# Substitutions in a nanobody against a Panacea domain protein

The target is the antitoxin SocA-like Panacea domain-containing protein from Alphaproteobacteria.

Target sequence: MANNRVYPLWLVNTFLDKYGANGDISHMKAQKLAYLTHGHWLQTHDEPFLSENPQVWTYGPVFSTLYQDLKDYRNEIISHPVVFAFDDDPENPTRVTDPEIVSVVEKVWKKYGKCSGTSLSDLTHAPNSPWSEMAKKYNYRVPKGLEIPVDLIKKHYRTQVPSLD

Starting nanobody, numbered sequentially along the chain: QVQLVESGGGSVQAGGSLRLSCAASGVIFSEIAMGWFRQAPGKQREFVAAILYEGGVTYYADSVKGRFTITRDNAKNTMYLQMDSLKPEDTAVYYCNAKDYSSRRPRYDYWGQGTQVTVSS

Co-folded model of the target and the binder:
């Protein structure tokens, strides 16, 4: 998967298309589902599929372009796929259809879909998490835009996070 | 009033390079997504490349990946498209596009007038 073609919003749109009708996906939960999918993908693949790395933010890892796409939702529930800025057809928002990625999405939802956004936030910036390692490295004075490297996430998910099966 | 002005088009031999520019005015440049589209005669307009928001995350169509590079200069309110290893199939009118939008509001699409790129064998 060269050039990291999957924009984080497209991945979130796959979750929204499949599960958004349940009425439980907020912006925060969308960020955490995207991060968990990224991490679990790296358990079995050497290269990421997303177009960007997550960044170290106060309450956990955040994909910055996804933040910009969803910030106007604030704390509201997002029920339907969200239009990507360069979608050809605004009536048909882009989502991920690659069966291998969709399989990971389904497994992530099965394991984490009933968790609250705050529960997932706690998980993703817990001690010994990739977020915590980056924050500690900078004495909790993190520069704006600091990314969490792929290799750090890969190592964590391969050594400390159970497989999705 | 939003204005997008393209420049840098022209004729080049296959394997050559061109650099397109798009100067934007009337927008908060850091809050817009910018991109390039192209249209060859008798074909639909197609996406080429985009550069998103302040962070500068880029996306490329498969047909140009590895050959084209999109950049932005926020201080000059200008987006660039460096086109290397040009092929005859890259011949088209290239349009600058800016989208000033949030996910909750209808998108506002702004388009330049276009600049012709011609690649001869």
């Amino acid at each position: 998967m060269a050039n990291n073609r999957v924009y984080p919003l497209w991945l979130v749109n796959t979750f929204l298309d499949k599960y958004g009708a349940n009425g439980d996906i907020s912006h925060m939960k969308a960020q955490k589902l995207a991060y968990l999918t990224h991490g679990h993908w790296l358990q079995t693949h050497d290269e990421p599929f997303l177009s960007e790395n997550p960044q170290v933010w106060t309450y956990g890892p955040v994909f910055s372009t996804l933040y910009q796409d969803l910030k106007d939702y604030r704390n509201e529930i997002i029920s339907h796929p969200v239009v990507f800025a360069f979608d050809d057809d605004p009536e048909n928002p882009t989502r991920v259809t690659d069966p291998e990625i969709v399989s990971v999405v389904e497994k992530v939802w099965k394991k984490y879909g009933k968790c609250s956004g705050t529960s997932l936030s706690d998980l993703t910036h817990a001690p010994n998490s990739p977020w915590s390692e980056m924050a500690k490295k900078y004495n909790y004075r993190v520069p704006k835009g600091l990314e969490i490297p792929v290799d750090l996430i890969k190592k964590h998910y391969r050594t400390q996070v159970p497989s999705l099966d | 009033q939003v204005q997008l002005v393209e420049s840098g088009g022209g004729s080049v031999q296959a394997g050559g390079s061109l650099r397109l520019s798009c100067a934007a005015s009337g927008v908060i440049f850091s809050e817009i997504a910018m991109g390039w589209f192209r249209q060859a005669p008798g074909k639909q307009r197609e996406f080429v490349a985009a550069i998103l928001y302040e962070g500068g995350v880029t996306y490329y169509a498969d047909s140009v990946k590895g050959r084209f590079t999109i950049t932005r200069d926020n201080a000059k309110n200008t987006m660039y498209l460096q086109m290397d290893s040009l092929k005859p199939e890259d011949t088209a009118v290239y349009y600058c596009n800016a989208k000033d939008y949030s996910s909750r509001r209808p998108r506002y699409d702004y388009w330049g007038q276009g600049t012709q790129v011609t690649v001869s064998s």

All structures and binding outcomes described here are computed rather than measured.

## Step 1: A50M and Y101D

Binder A50, in CDR2, lies against target F86, while Y101, in CDR3, touches target A85 and hydrogen-bonds to the V83 backbone. A50M with Y101D gives a worse predicted binder. No reliable pose emerges; methionine may crowd F86, or aspartate may poorly replace the aromatic ring.

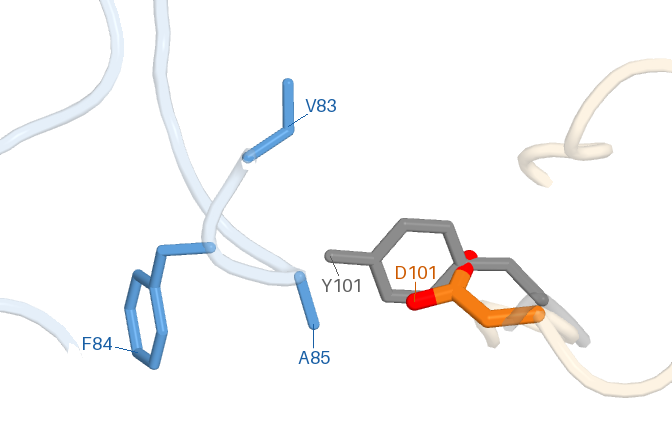
Y101D overlaid on the earlier pose near V83, F84 and A85, with the old side chain gray, the new orange and target residues blue. The close-ups each come from a single predicted structure, whose polar contacts are dashed; some don't hold up in repeat predictions, and the text doesn't count them.

## Step 2: L52D and S102T

In CDR2, L52 contacts target Y7, F84 and F86; in CDR3, S102 hydrogen-bonds to target D72. With L52D and S102T installed, the binder is expected to prove inferior. Its placement is uncertain, but burying a charge among aromatic rings is plausibly costly.

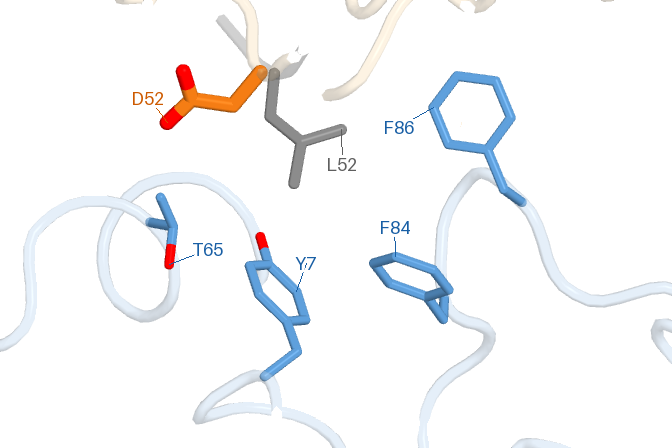
L52D overlaid on the earlier pose, with target Y7, T65, F84 and F86.

## Step 3: L52I and R107F

Binder L52 occupies that aromatic patch, and R107, in CDR3, touches target V83 and A85 and hydrogen-bonds to the F84 and A85 backbone. According to the model, L52I with R107F decreases binding. Without a dependable pose, altered branching and lost hydrogen bonds both remain possible causes.

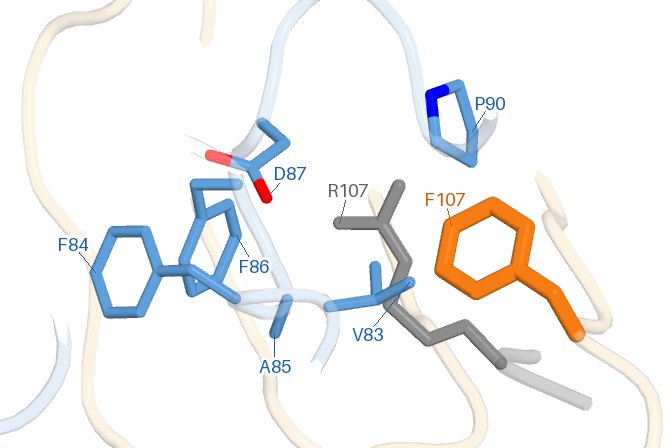
R107F beside target V83 to D87 and P90.

## Step 4: G55A

G55, in CDR2, makes no consistent target contact. After G55A, the binder is predicted to hold the target more tightly, and it becomes the incumbent. A55 grazes target S64 and T65, binder E54 gains a salt bridge to target K144, and binder R107 loses its hydrogen bond to target A85. Alanine may help by restricting the loop's flexibility.

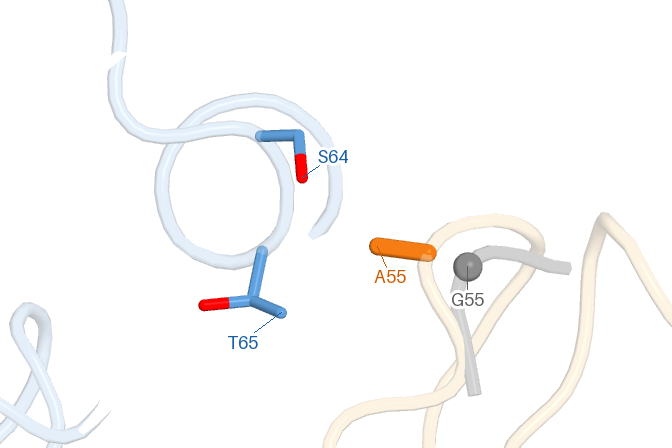
G55A beside target S64 and T65.

## Step 5: Y53Q and E54M

Y53, in CDR2, rests on target helix residues T65 and Q68 and hydrogen-bonds to D69; its neighbour E54 pairs with target K144. The Y53Q, E54M variant is expected to lose much affinity. Its contacts are unresolved, but losing the ring, the charge or both could explain this.

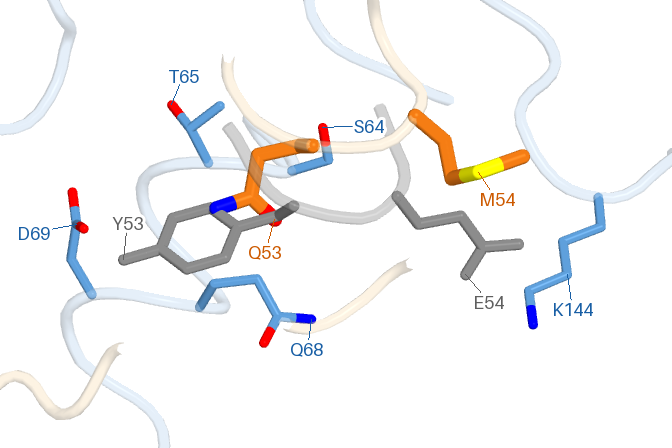
Y53Q and E54M with target T65, Q68, D69 and K144.

## Step 6: L52W and Y59F

Within CDR2, L52 now contacts target F84 and F86, and Y59 contacts target W10 and F84. Together, L52W and Y59F sharply decrease computed affinity. No convincing complex results. Tryptophan may be too bulky, although the lost hydroxyl could also matter.

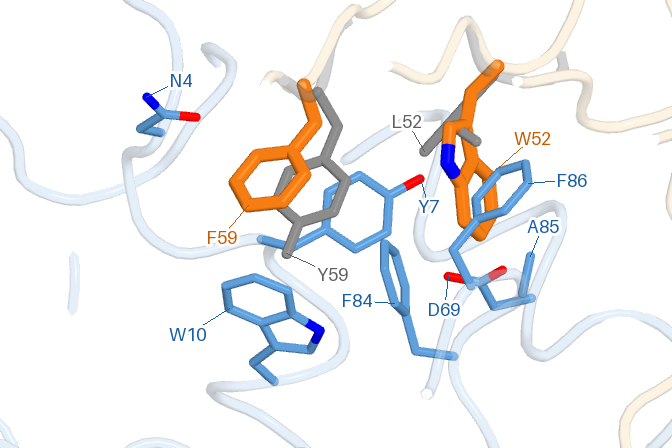
L52W and Y59F with target Y7, W10, F84 and F86.

## Step 7: M34L and S102T

M34, in CDR1, only brushes target F86, and binder S102 hydrogen-bonds to target D72. M34L with S102T brings essentially no change in predicted binding, so the incumbent stays. L34 still brushes F86, while T102 lightly touches target D69 and D72 without the hydrogen bond. That bond seems dispensable, which points to L52D as the likelier problem in step 2.

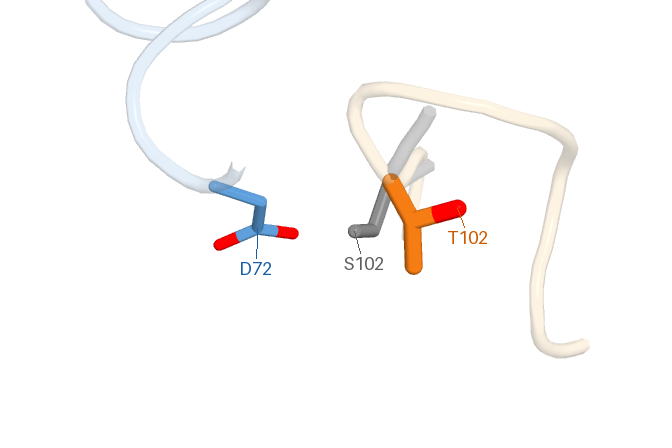
S102T beside target D72.

## Step 8: Y53L and R105K

Binder Y53 engages target T65, Q68 and D69, and R105, in CDR3, forms a salt bridge with target D72. With Y53L and R105K installed, the modelled binder proves inferior. The pose is uncertain. Lysine keeps the charge, so the lost tyrosine is the more suggestive cause, though neither substitution is isolated.

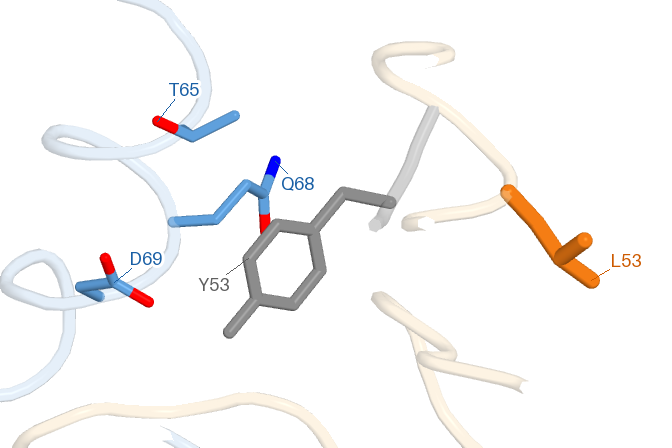
Y53L overlaid on the earlier pose, with target T65, Q68 and D69.

## Step 9: R104K

R104, in CDR3, lies along target D72 and Y73 and pairs with E76. According to the model, R104K leaves binding about the same, and it is not retained. Lysine reproduces these contacts, suggesting that either long, positive side chain serves.

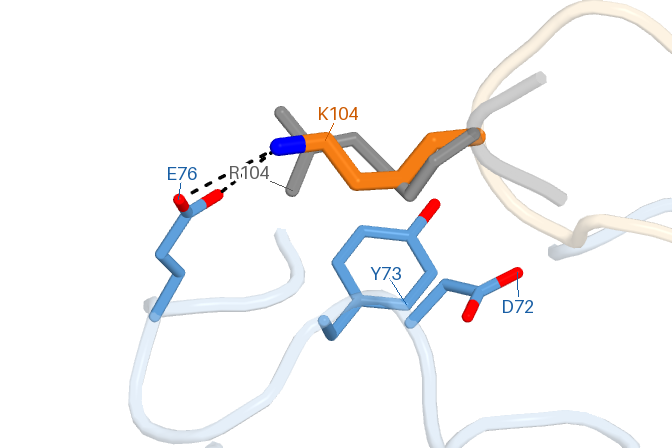
R104K with target D72, Y73 and E76.

## Step 10: A33P and R107F

A33, in CDR1, sits against target F86, while binder R107 now only skims target V83. After A33P and R107F, the binder is predicted to hold on far more tightly than the incumbent, and replaces it.

P33 contacts target A85 and F86, and F107 contacts target V83 and A85. Binder Y101 trades packing against target V83 for D69, while binder S103 and R105 lose their respective contacts with target Y73 and D72. Better nonpolar coverage of the target loop, or stiffening by proline, may contribute. Since R107F also appears in the unfavourable step 3, its own effect remains unclear.

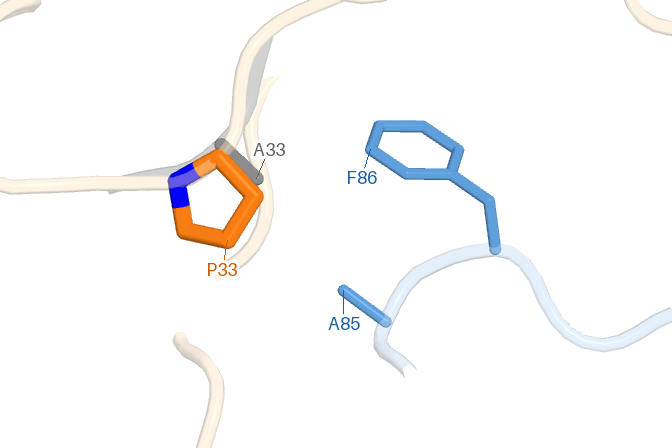
A33P beside target A85 and F86.

## Step 11: R105N

In this incumbent, R105 has no stable partner on the target. The R105N variant is predicted to lose a great deal of affinity. Asparagine has no partner either, so the contacts do not explain the result.

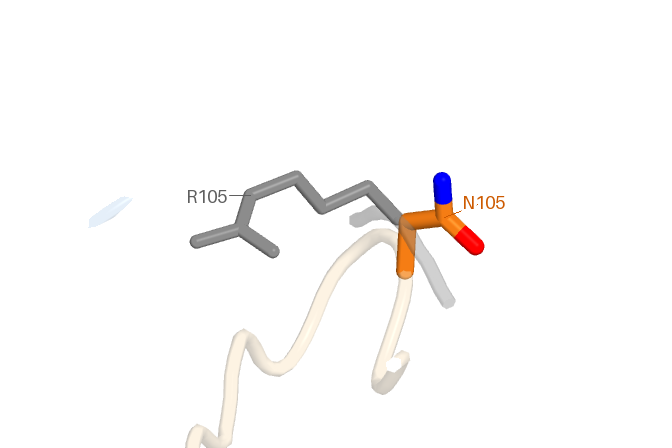
R105N, with no target residue near enough to draw.

## Step 12: N97G

N97, at the base of CDR3, makes marginal contact with target F86. N97G greatly decreases the binder's computed affinity. No trustworthy pose is found; glycine may loosen the support for the loop.

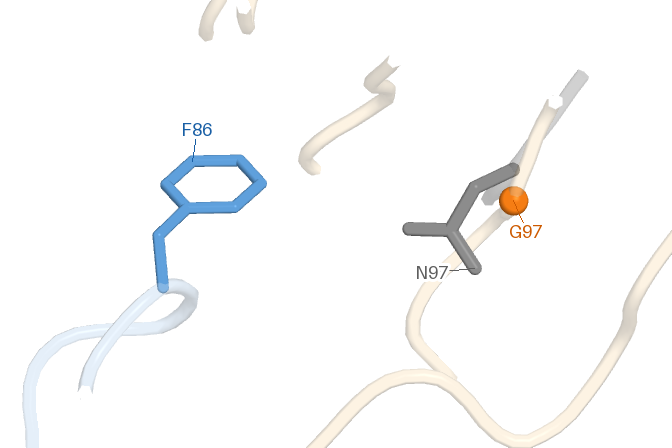
N97G near target F86.

## Step 13: Y59L and S103G

Binder Y59 lies against target W10 and F84, and S103, in CDR3, hydrogen-bonds to the backbone of target D69. Y59L with S103G yields a better predicted binder and a new incumbent.

L59 keeps both contacts, and G103 bonds to D69 backbone to backbone. Binder V57 and Y101 gain contacts with target Y7 and F84, respectively; binder R105 regains its bridge to target D72, and binder F107 leaves target V83. Leucine apparently suffices for packing, and glycine may let CDR3 settle against the helix, but their contributions cannot be separated.

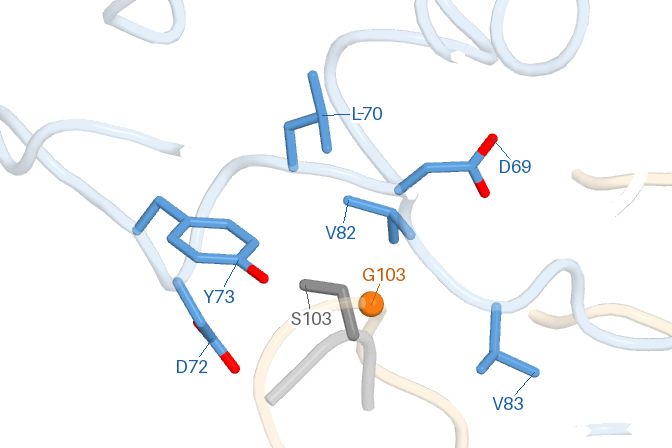
S103G with target D69, L70, D72 and Y73.

## Step 14: G103S and R105E

Binder G103 bonds to target D69, and binder R105 pairs with target D72. With G103S and R105E installed, the binder is expected to prove roughly equivalent, and the incumbent stands. S103 keeps a bond to the D69 backbone, but E105 finds no lasting partner. Binder E54 and Y101 also lose their contacts with target K144 and F84. Neither lost salt bridge therefore seems essential, and loss of positive charge is a poor explanation for step 11.

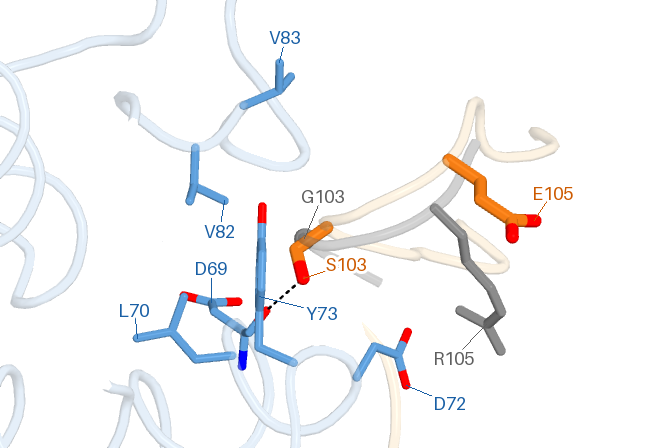
G103S and R105E with target D69, D72 and Y73.

## Step 15: A55G and G103L

Binder A55 lightly touches target E52, S64 and T65, while binder G103 bonds to target D69. According to the model, A55G with G103L strongly decreases binding. Neither new residue holds a contact, binder Y101 loses its bond to target V83 and its packing with F84, and binder S102 loses its bond to target D72. Leucine may displace CDR3, and the reversion probably forfeits the gain of step 4.

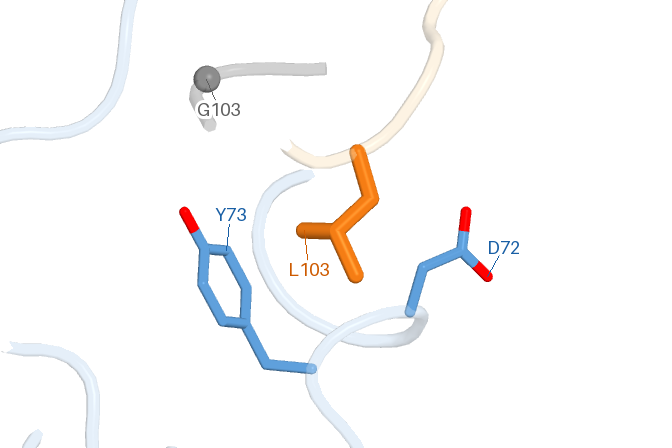
G103L near target D72 and Y73, with the old binder overlaid on the new pose.

## Step 16: A50I and G103V

Binder A50 adjoins target F86, and binder G103 meets the target helix at D69. After A50I and G103V, the binder is predicted to grip far more loosely than the incumbent. Its position is unresolved; either branched side chain could overfill a tight space.

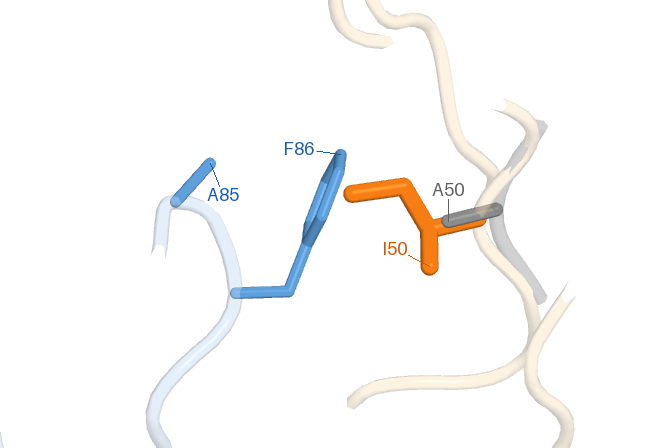
A50I overlaid on the earlier pose, with target A85 and F86.

## The resulting design

The best design is that of step 13, which carries A33P, G55A, Y59L, S103G and R107F. It has a confidently modelled interface and is predicted to bind far better than the starting nanobody.

Final sequence: QVQLVESGGGSVQAGGSLRLSCAASGVIFSEIPMGWFRQAPGKQREFVAAILYEAGVTLYADSVKGRFTITRDNAKNTMYLQMDSLKPEDTAVYYCNAKDYSGRRPFYDYWGQGTQVTVSS

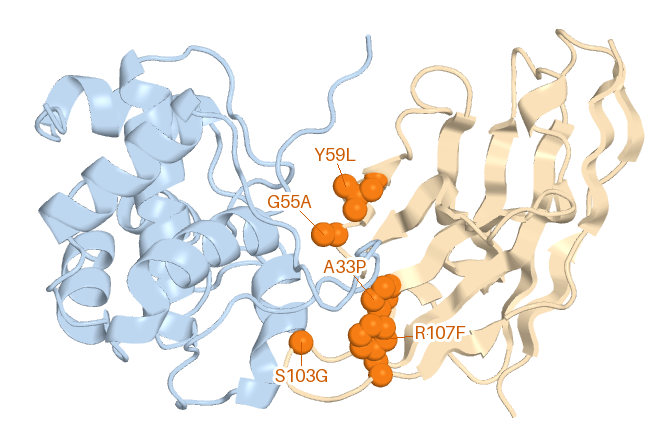
The final complex, with the target pale blue, the binder pale orange and substituted side chains as orange spheres.

## What the target asks of a binder

The predictions favour a close, largely nonpolar fit around the target loop from V83 to F86. Binder P33, F37, F47, A50, L52 and K99 surround target F86, while binder L52, L59 and Y101 cover target F84. Proline at binder position 33 with phenylalanine at 107 is favoured as a pair, as is leucine at 59 with glycine at 103.

Along the target helix, the favoured binder has tyrosine at 53 for packing and hydrogen bonding, alanine rather than glycine at 55, glycine or serine at 103, and arginine or lysine at 104 to reach target E76. The salt bridges from binder E54 and R105 appear less important.

The predictions argue directly against N97G and R105N. On the weaker evidence of paired substitutions, they also argue against enlarging binder positions 50 and 103 and against replacing L52, Y53 or Y101.